A minibinder for a peptidase C-terminal domain protein

The starting design is a 93-residue minibinder that lays two helices across a sheet of its target, a peptidase C-terminal archaeal/bacterial domain-containing protein from a Verrucomicrobiota bacterium.

Target sequence: MREDYWGGDLGSGEKKAVRQQLFKGNEYWFWLGTEVDKAKVSVHVYDSDGKLAEEPDSWEKGHFAAAHVIPKATGSYFIIVSVEQSPEERTHWALVYGFR

Starting design: MESEEELKELMELLIDVLMKLLGRLLRMIESGDGKNVKEAKALFAVYEMIFEQKKEIAEKSEEVKKEFDRVKDRFEEEFKAVEKMLEELEKRQ

Predicted starting complex, target first:
Amino acid sequence: MREDYWGGDLGSGEKKAVRQQLFKGNEYWFWLGTEVDKAKVSVHVYDSDGKLAEEPDSWEKGHFAAAHVIPKATGSYFIIVSVEQSPEERTHWALVYGFR
Amino acid sequence: MESEEELKELMELLIDVLMKLLGRLLRMIESGDGKNVKEAKALFAVYEMIFEQKKEIAEKSEEVKKEFDRVKDRFEEEFKAVEKMLEELEKRQ
């Protein structure tokens, strides 16, 4: 298990891309959350060709979102973190991943 | 049938991630500076989400539920302690 996580803040409608090397043969989950209960966030993962790479059981629930990724090819993937709406001018978020 | 095995594998992953999250949260609190409070609170929100995902998975299988129940009280106890520590740090902000 890696020790890495990402954190930061975003205003409403802002996005941040996280580039991560993912390996074929591994299974990944990315979890995005914020303590701001009324915020709406999303996380999406794209391959190097810009195609959506997440599995259908990925989900969004208000101030939480998760993406499930089983890479078809080893390479760079882009995890797009978004704060869609928030009552805060800046919404602090954390992104965590696990793989097996 | 395959989904049962997949549920077990996902539960194992979630348990591992929760253990790493606990360790990370404790290290952030031990640093003792207020700069980490907002990050730690966001990370604690991720814990709540992962714990809810584990609960949903446990409801789908009795065998998986037994694994979750074996570790559940430990995680709840440790994360309650972390929550209190974060509240105390926040009050000093």
């Amino acid at each position: 298990m890696r020790e890495d996580y990402w954190g930061g803040d975003l205003g409403s409608g802002e996005k941040k891309a996280v580039r991560q090397q993912l390996f074929k043969g591994n299974e990944y989950w990315f979890w995005l959350g914020t303590e701001v209960d009324k915020a709406k966030v999303s996380v999406h993962v794209y391959d190097s060709d810009g195609k959506l790479a997440e599995e259908p059981d990925s989900w969004e629930k208000g101030h939480f979102a998760a993406a499930h990724v089983i890479p078809k090819a080893t390479g760079s993937y882009f995890i797009i973190v978004s704060v869609e709406q928030s009552p805060e001018e800046r919404t602090h978020w954390a992104l965590v991943y696990g793989f097996r | 049938m395959e989904s049962e095995e997949e549920l077990k594998e996902l539960m194992e992953l979630l348990i591992d991630v929760l253990m790493k999250l606990l360790g990370r949260l404790l290290r952030m609190i031990e640093s003792g500076d207020g700069k980490n409070v907002k990050e730690a609170k966001a990370l604690f929100a991720v814990y709540e989400m992962i714990f809810e995902q584990k609960k949903e998975i446990a409801e789908k299988s009795e065998e998986v539920k037994k694994e979750f129940d074996r570790v559940k009280d430990r995680f709840e106890e440790e994360f309650k302690a972390v929550e209190k520590m974060l509240e105390e740090l926040e009050k000093r902000q």

On the binder's first helix, Leu10, Leu13, Leu14, Val17 and Leu21 cover target Trp29, Trp31, Val96, Gly98 and Phe99. On the second, Ala42, Ala45 and Val46 lie over target Gly33, Thr34, Trp93 and Ala94, while Met49 meets target Trp31, Trp59 and Phe64.

Every structure and binding verdict here is predicted from a model, not measured. Each mutant is made from and compared with the current lead, initially the starting design, and its mutations are kept only if it takes the lead.

Q: What is the predicted binding consequence of Glu9Tyr/Arg24Met/Val46Ile?

A: Essentially unaltered binding. Ile46 adds contact with target Trp31 and Leu32, while Tyr9 and Met24 on the first helix still meet target Arg100 and Tyr5. The extra packing brings no net gain.

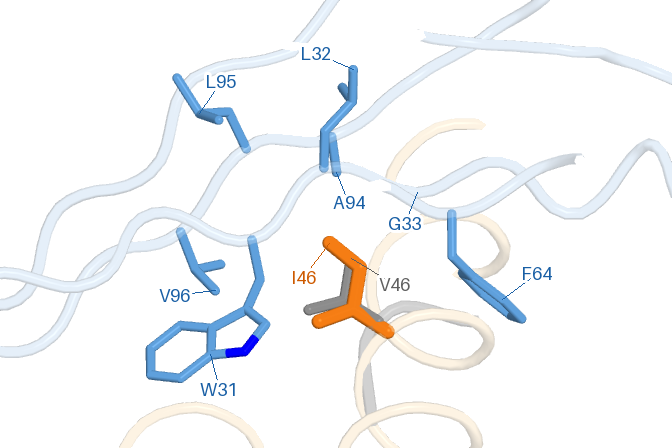
Val46Ile near target Trp31 and Val96, with the old side chain gray, the new orange and target residues blue. The close-ups each come from a single predicted structure, whose polar contacts are dashed; a bond that most other predictions lack is treated as absent in the text.

Q: Judge Glu12Asp/Glu39Lys/Lys41His: does predicted binding drop?

A: Yes, it drops. On the second helix, position 39 loses its hydrogen bond to target Tyr5, and position 41 its salt bridge to target Glu35. Either loss may matter; position 12 has no steady contact.

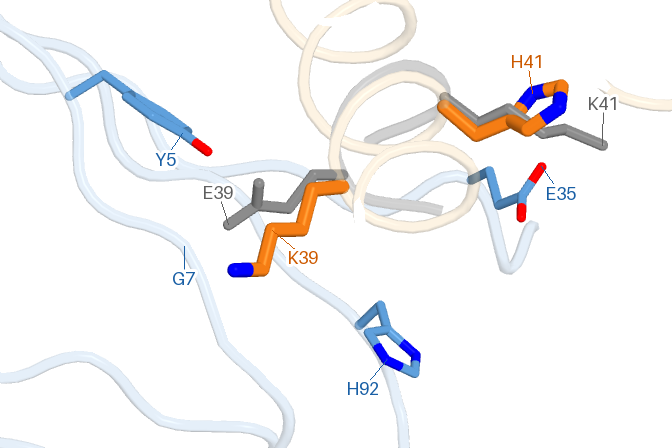
Glu39Lys/Lys41His beside target Tyr5 and Glu35.

Q: Is the target expected to be bound less tightly after Met49Ala?

A: No, far more tightly, and this mutant becomes the current lead. Ala49 touches only target Phe64, while binder Glu48 now meets that ring and Glu52 pairs with target Lys61. Removing bulk probably lets the helix settle better.

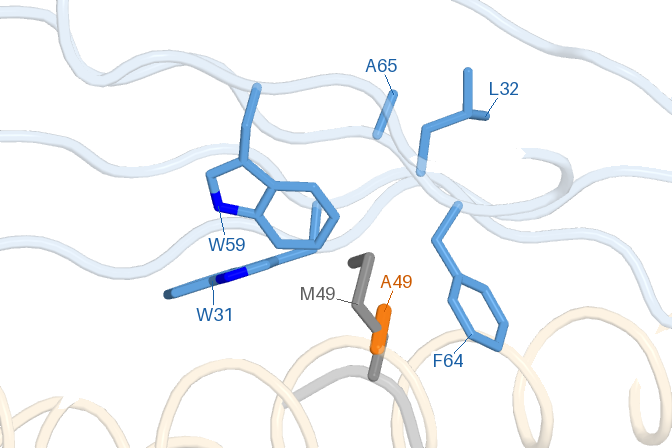
Met49Ala among target Trp31, Trp59 and Phe64.

Q: Weaker or stronger in the model: the binder with Leu21Ser/Lys41Ile/Glu56Asp?

A: Much weaker, with no reliable placement on the target. In the lead, Leu21 grazes target Val96, Lys41 touches target Glu35, and Glu56 pairs with target Lys61. Their contributions cannot be separated.

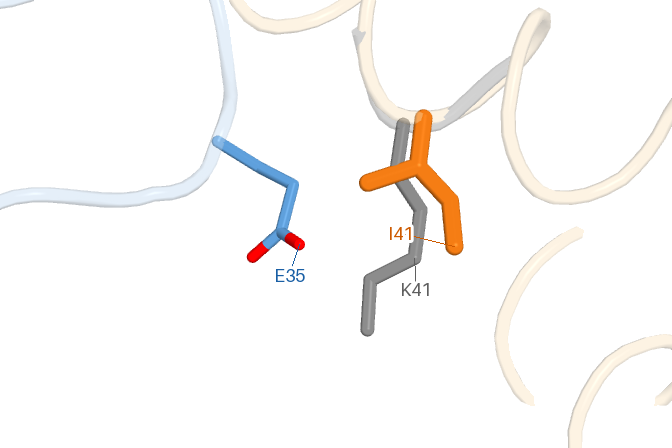
Lys41Ile beside target Glu35.

Q: How is Lys41Tyr/Glu48Arg/Glu52Met/Gln53Leu predicted to affect binding?

A: Greatly reduced binding. Positions 41 and 48 keep their partners, but Met52 gives up the salt bridge to target Lys61, and Leu53 the hydrogen bond to target Trp31. Nonpolar packing may be a poor substitute.

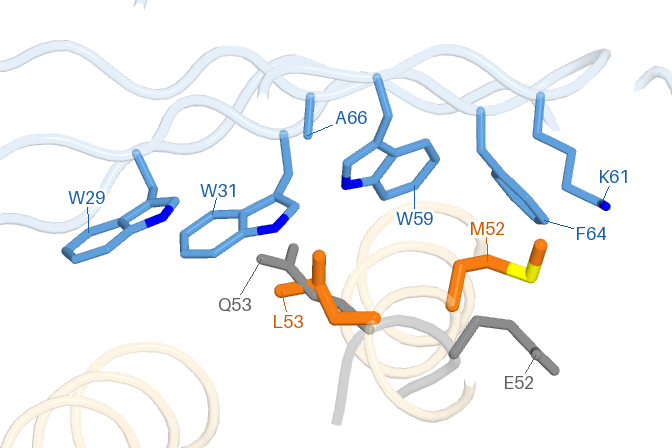
Glu52Met/Gln53Leu near target Trp31, Trp59 and Lys61.

Q: Will modelled binding be less tight after Arg24Lys/Lys38Arg/Ala42Leu/Glu76Lys?

A: Yes, far less tight, and no dependable complex emerges. Ala42 nestles against target His92, Trp93 and Ala94, where leucine may not fit. Changes at Arg24, paired with target Asp4, and Lys38, against target His92, could also contribute; Glu76 lies outside the interface.

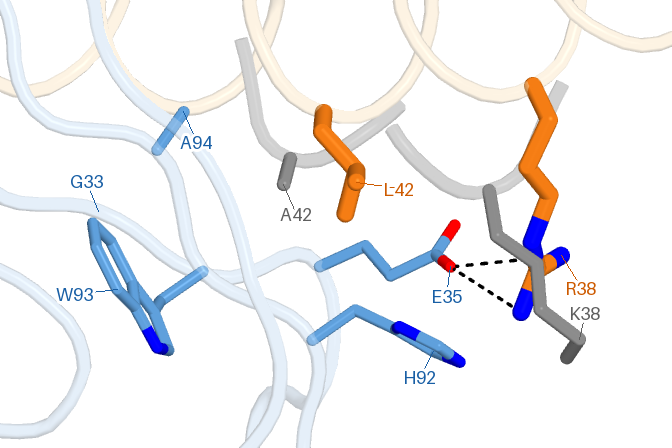
Lys38Arg/Ala42Leu near target His92, Trp93 and Ala94.

Q: Weaker or stronger, by prediction: Glu9Gln/Leu10Asp/Ala45Val/Gln53Trp?

A: Much weaker. Asp10 trades packing against target Trp29 for a salt bridge to target Arg100, which position 9 loses. Val45 and Trp53 add bulk, the hydrogen bond to target Trp31 disappears, and binder Glu48 and Glu52 lose their partners, suggesting a displaced second helix.

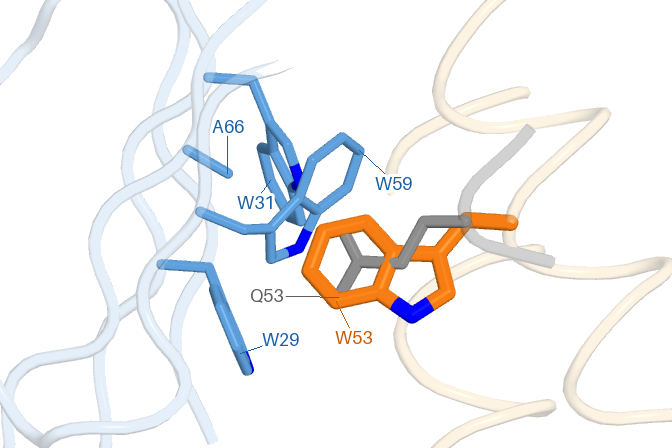
Gln53Trp among target Trp29, Trp31 and Trp59.

Q: What does Lys20Ala/Ala42Leu/Tyr47Phe do to computed binding?

A: It greatly reduces it, leaving the binder's placement uncertain. Of the three original residues, only Ala42 steadily touches the target, so crowding by leucine is again the likeliest cause.

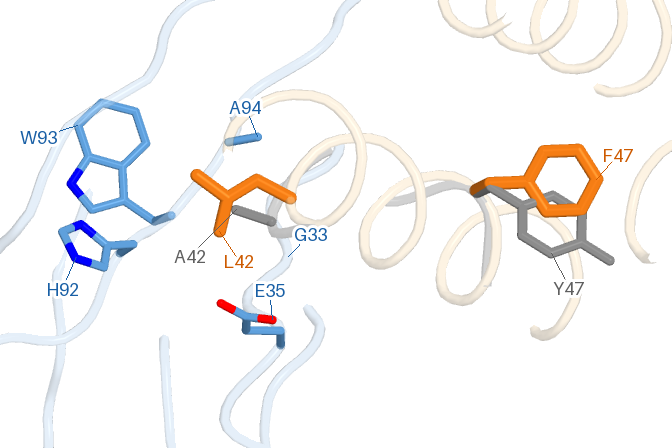
Ala42Leu/Tyr47Phe with target His92, Trp93 and Ala94.

Q: Judge Val46Ile/Glu48Gln/Glu56Leu: does predicted binding fall?

A: Yes, it falls. Ile46 reaches additional target residues, Trp31 and Leu95, but Gln48 leaves target Phe64 and Leu56 cannot pair with target Lys61. These losses plausibly outweigh the added packing.

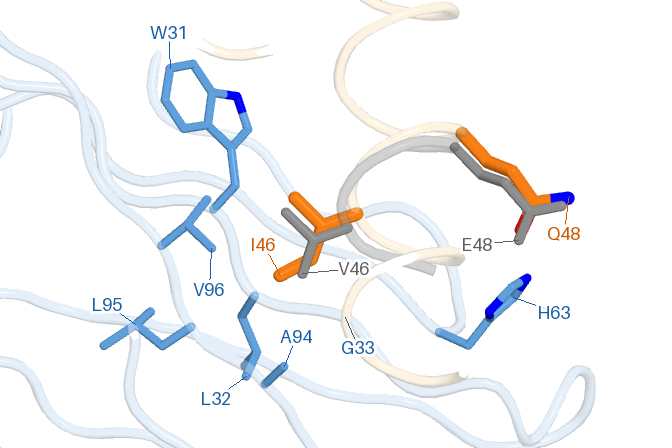
Val46Ile/Glu48Gln near target Trp31, His63 and Val96.

Q: Is the target predicted to be held less tightly after Ala49Lys?

A: Yes, far less tightly. Lysine reaches past target Phe64 to Trp59 and brings a positive charge near target Lys61, while binder Leu10 and Ala42 lose contacts. Both bulk and repulsion probably hurt.

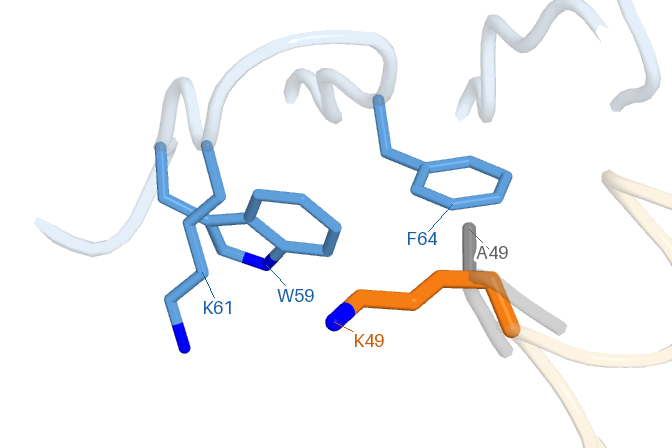
Ala49Lys beside target Trp59, Lys61 and Phe64.

Q: Weaker or stronger in the model: Leu13His/Ala42Tyr/Glu56Lys?

A: Much weaker. Tyr42 hydrogen-bonds to target His92 but leaves target Trp93 and Ala94, again suggesting too little room. Lys56 forfeits the salt bridge to target Lys61, and His13 puts a more polar group against target Phe99.

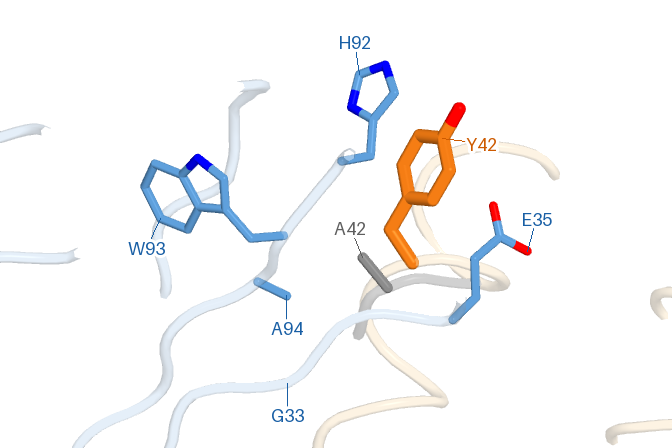
Ala42Tyr beside target His92, Trp93 and Ala94.

Q: What is the expected binding consequence of Arg24Glu/Val46Arg/Glu48Gln/Ile50Lys?

A: Greatly reduced binding, with no trustworthy bound structure. The mutations reverse the charge facing target Asp4, alter a partner of target Phe64, and introduce charges where Val46 and Ile50 cover target Val96 and Trp31. Burying those charges is probably costly.

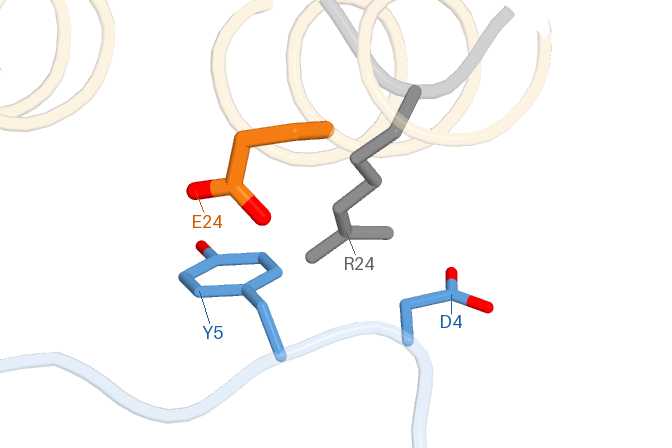
Arg24Glu near target Asp4 and Tyr5, with the mutant overlaid on the lead's pose.

Q: Judge Glu9Lys/Arg24Leu/Ala45Ile: does computed binding drop?

A: Yes, it drops. Positions 9 and 24 lose salt bridges to target Arg100 and Asp4. Ile45 spreads beyond target Gly33 and Thr34 as far as Phe64, which binder Glu48 no longer touches. Lost charge pairs or crowding could be responsible.

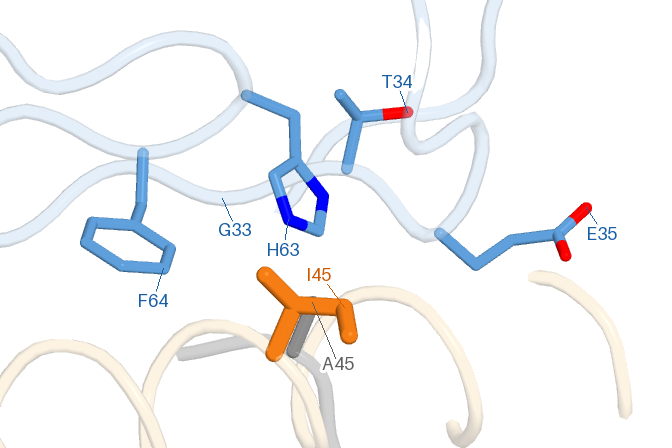
Ala45Ile near target Gly33, Thr34 and Phe64.

Q: Will predicted binding be less tight after Glu2Met/Lys38Arg/Glu52Asn?

A: No, tighter, and this mutant becomes the current lead. Arg38 adds a salt bridge to target Asp9 and a hydrogen bond to target His92, while Met2 removes a negative charge near target Asp57. Together these seem to outweigh position 52's lost pairing with target Lys61.

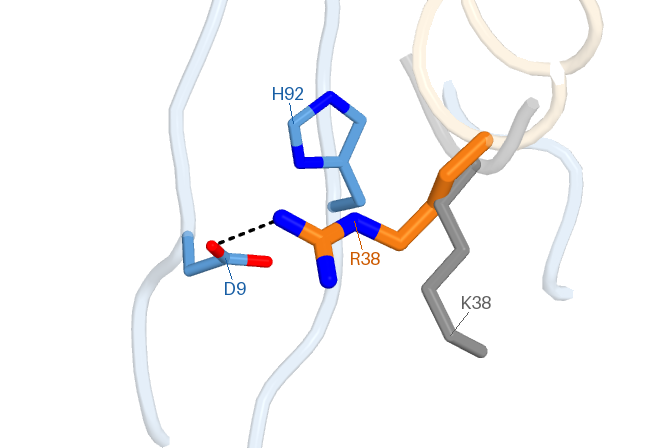
Lys38Arg beside target Asp9 and His92.

Q: Weaker or stronger, by prediction: the binder with Arg24Lys?

A: Neither. Lysine still rests against target Tyr5 without arginine's hydrogen bond to it, so that bond appears dispensable.

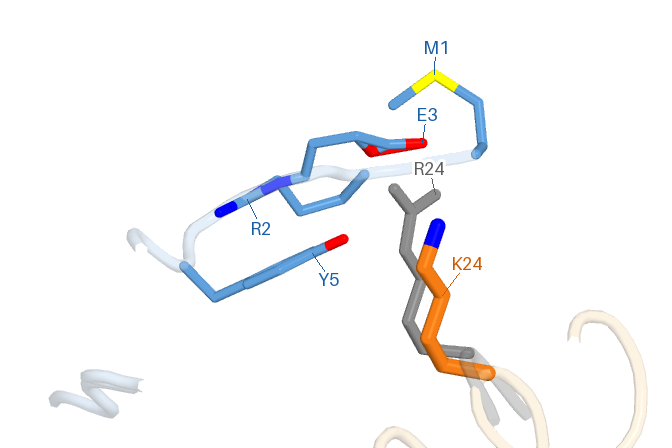
Arg24Lys near target Glu3 and Tyr5.

Q: How does Arg24Tyr/Glu39Asp/Glu56Phe affect modelled binding?

A: It is about unaltered. Hydrogen bonds from positions 24 and 39 move from target Tyr5 to the target's Asp4 backbone and His92, respectively. Phe56 replaces a salt bridge with packing against target Trp59 and Lys61. The exchanges apparently balance.

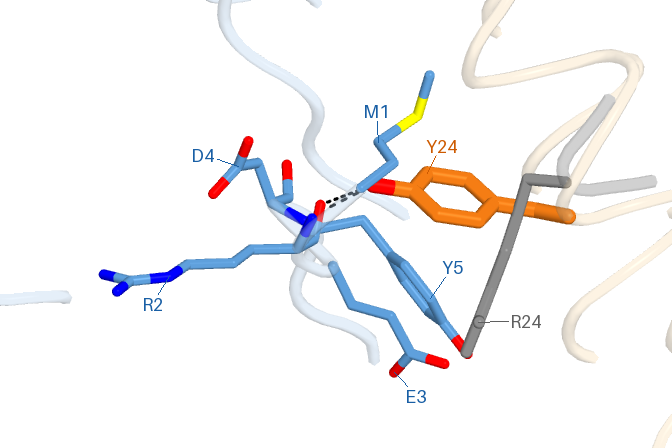
Arg24Tyr near target Glu3, Asp4 and Tyr5.

Q: Judge Leu10Asn/Glu39Tyr/Ile50Lys: does predicted binding drop?

A: Yes, steeply, and the binder cannot be placed with confidence. Polar replacements for Leu10 and Ile50 probably suit target Trp29 and Trp31 poorly, though the larger residue facing target Tyr5 may contribute.

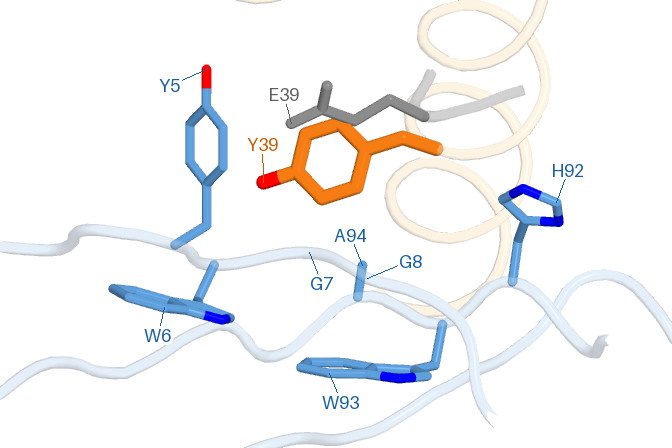
Glu39Tyr near target Tyr5, Gly7 and His92.

Q: Is the target expected to be bound less tightly after Glu9Asn/Arg24Lys/Glu39Met/Lys54Met?

A: No, more tightly, and this mutant becomes the current lead. Met39 gives up a hydrogen bond but lies against target Tyr5 and Gly7, and Lys24 pairs with target Asp4. Asn9 stays against target Arg100, and Met54 has no steady contact. Since Arg24Lys alone changes little, the gain presumably needs at least one other mutation.

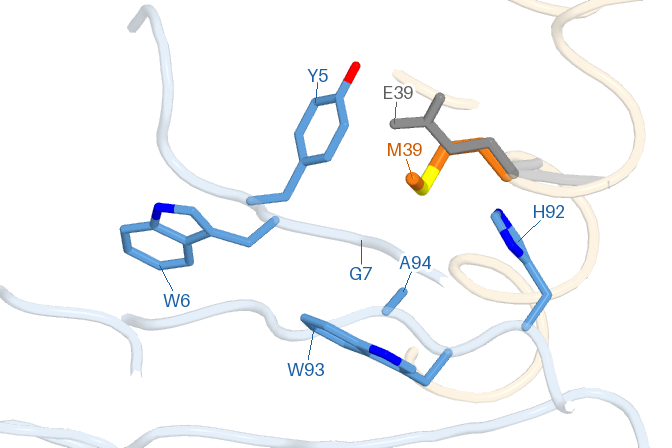
Glu39Met near target Tyr5 and Gly7.

The best design overall carries Glu2Met/Glu9Asn/Arg24Lys/Lys38Arg/Glu39Met/Met49Ala/Glu52Asn/Lys54Met. Its interface is confidently modelled, and its predicted binding is far better than the starting design's.

Final design: MMSEEELKNLMELLIDVLMKLLGKLLRMIESGDGKNVRMAKALFAVYEAIFNQMKEIAEKSEEVKKEFDRVKDRFEEEFKAVEKMLEELEKRQ

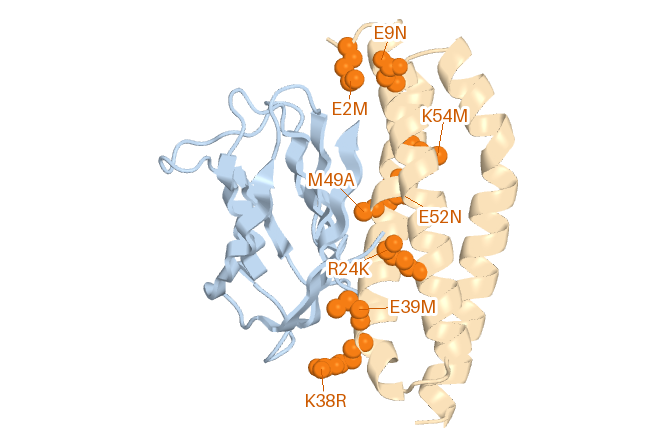
The final complex, with the target pale blue, the binder pale orange and mutated side chains as orange spheres.

The predictions favor a binder that covers the target's sheet with nonpolar side chains: Leu10, Leu13, Leu14, Val17 and Ile50 over target Trp29, Trp31 and Phe99, and Leu43 and Val46 around target Ala94. They favor small residues where the second helix comes closest. Alanine at 49 is the clearest case, supported by single mutations; the evidence for alanine at 42 and 45 comes from combined mutants.

Around this core, they favor Arg38 by target Asp9 and His92, Gln53 hydrogen-bonded to target Trp31, and Lys41 and Glu56 opposite target Glu35 and Lys61, although none is tested alone. Methionine suits position 39, and position 24 tolerates several side chains. They disfavor bulk at 42, 45 or 49, polar or charged residues at 10, 46 or 50, and positive charge near target Lys61.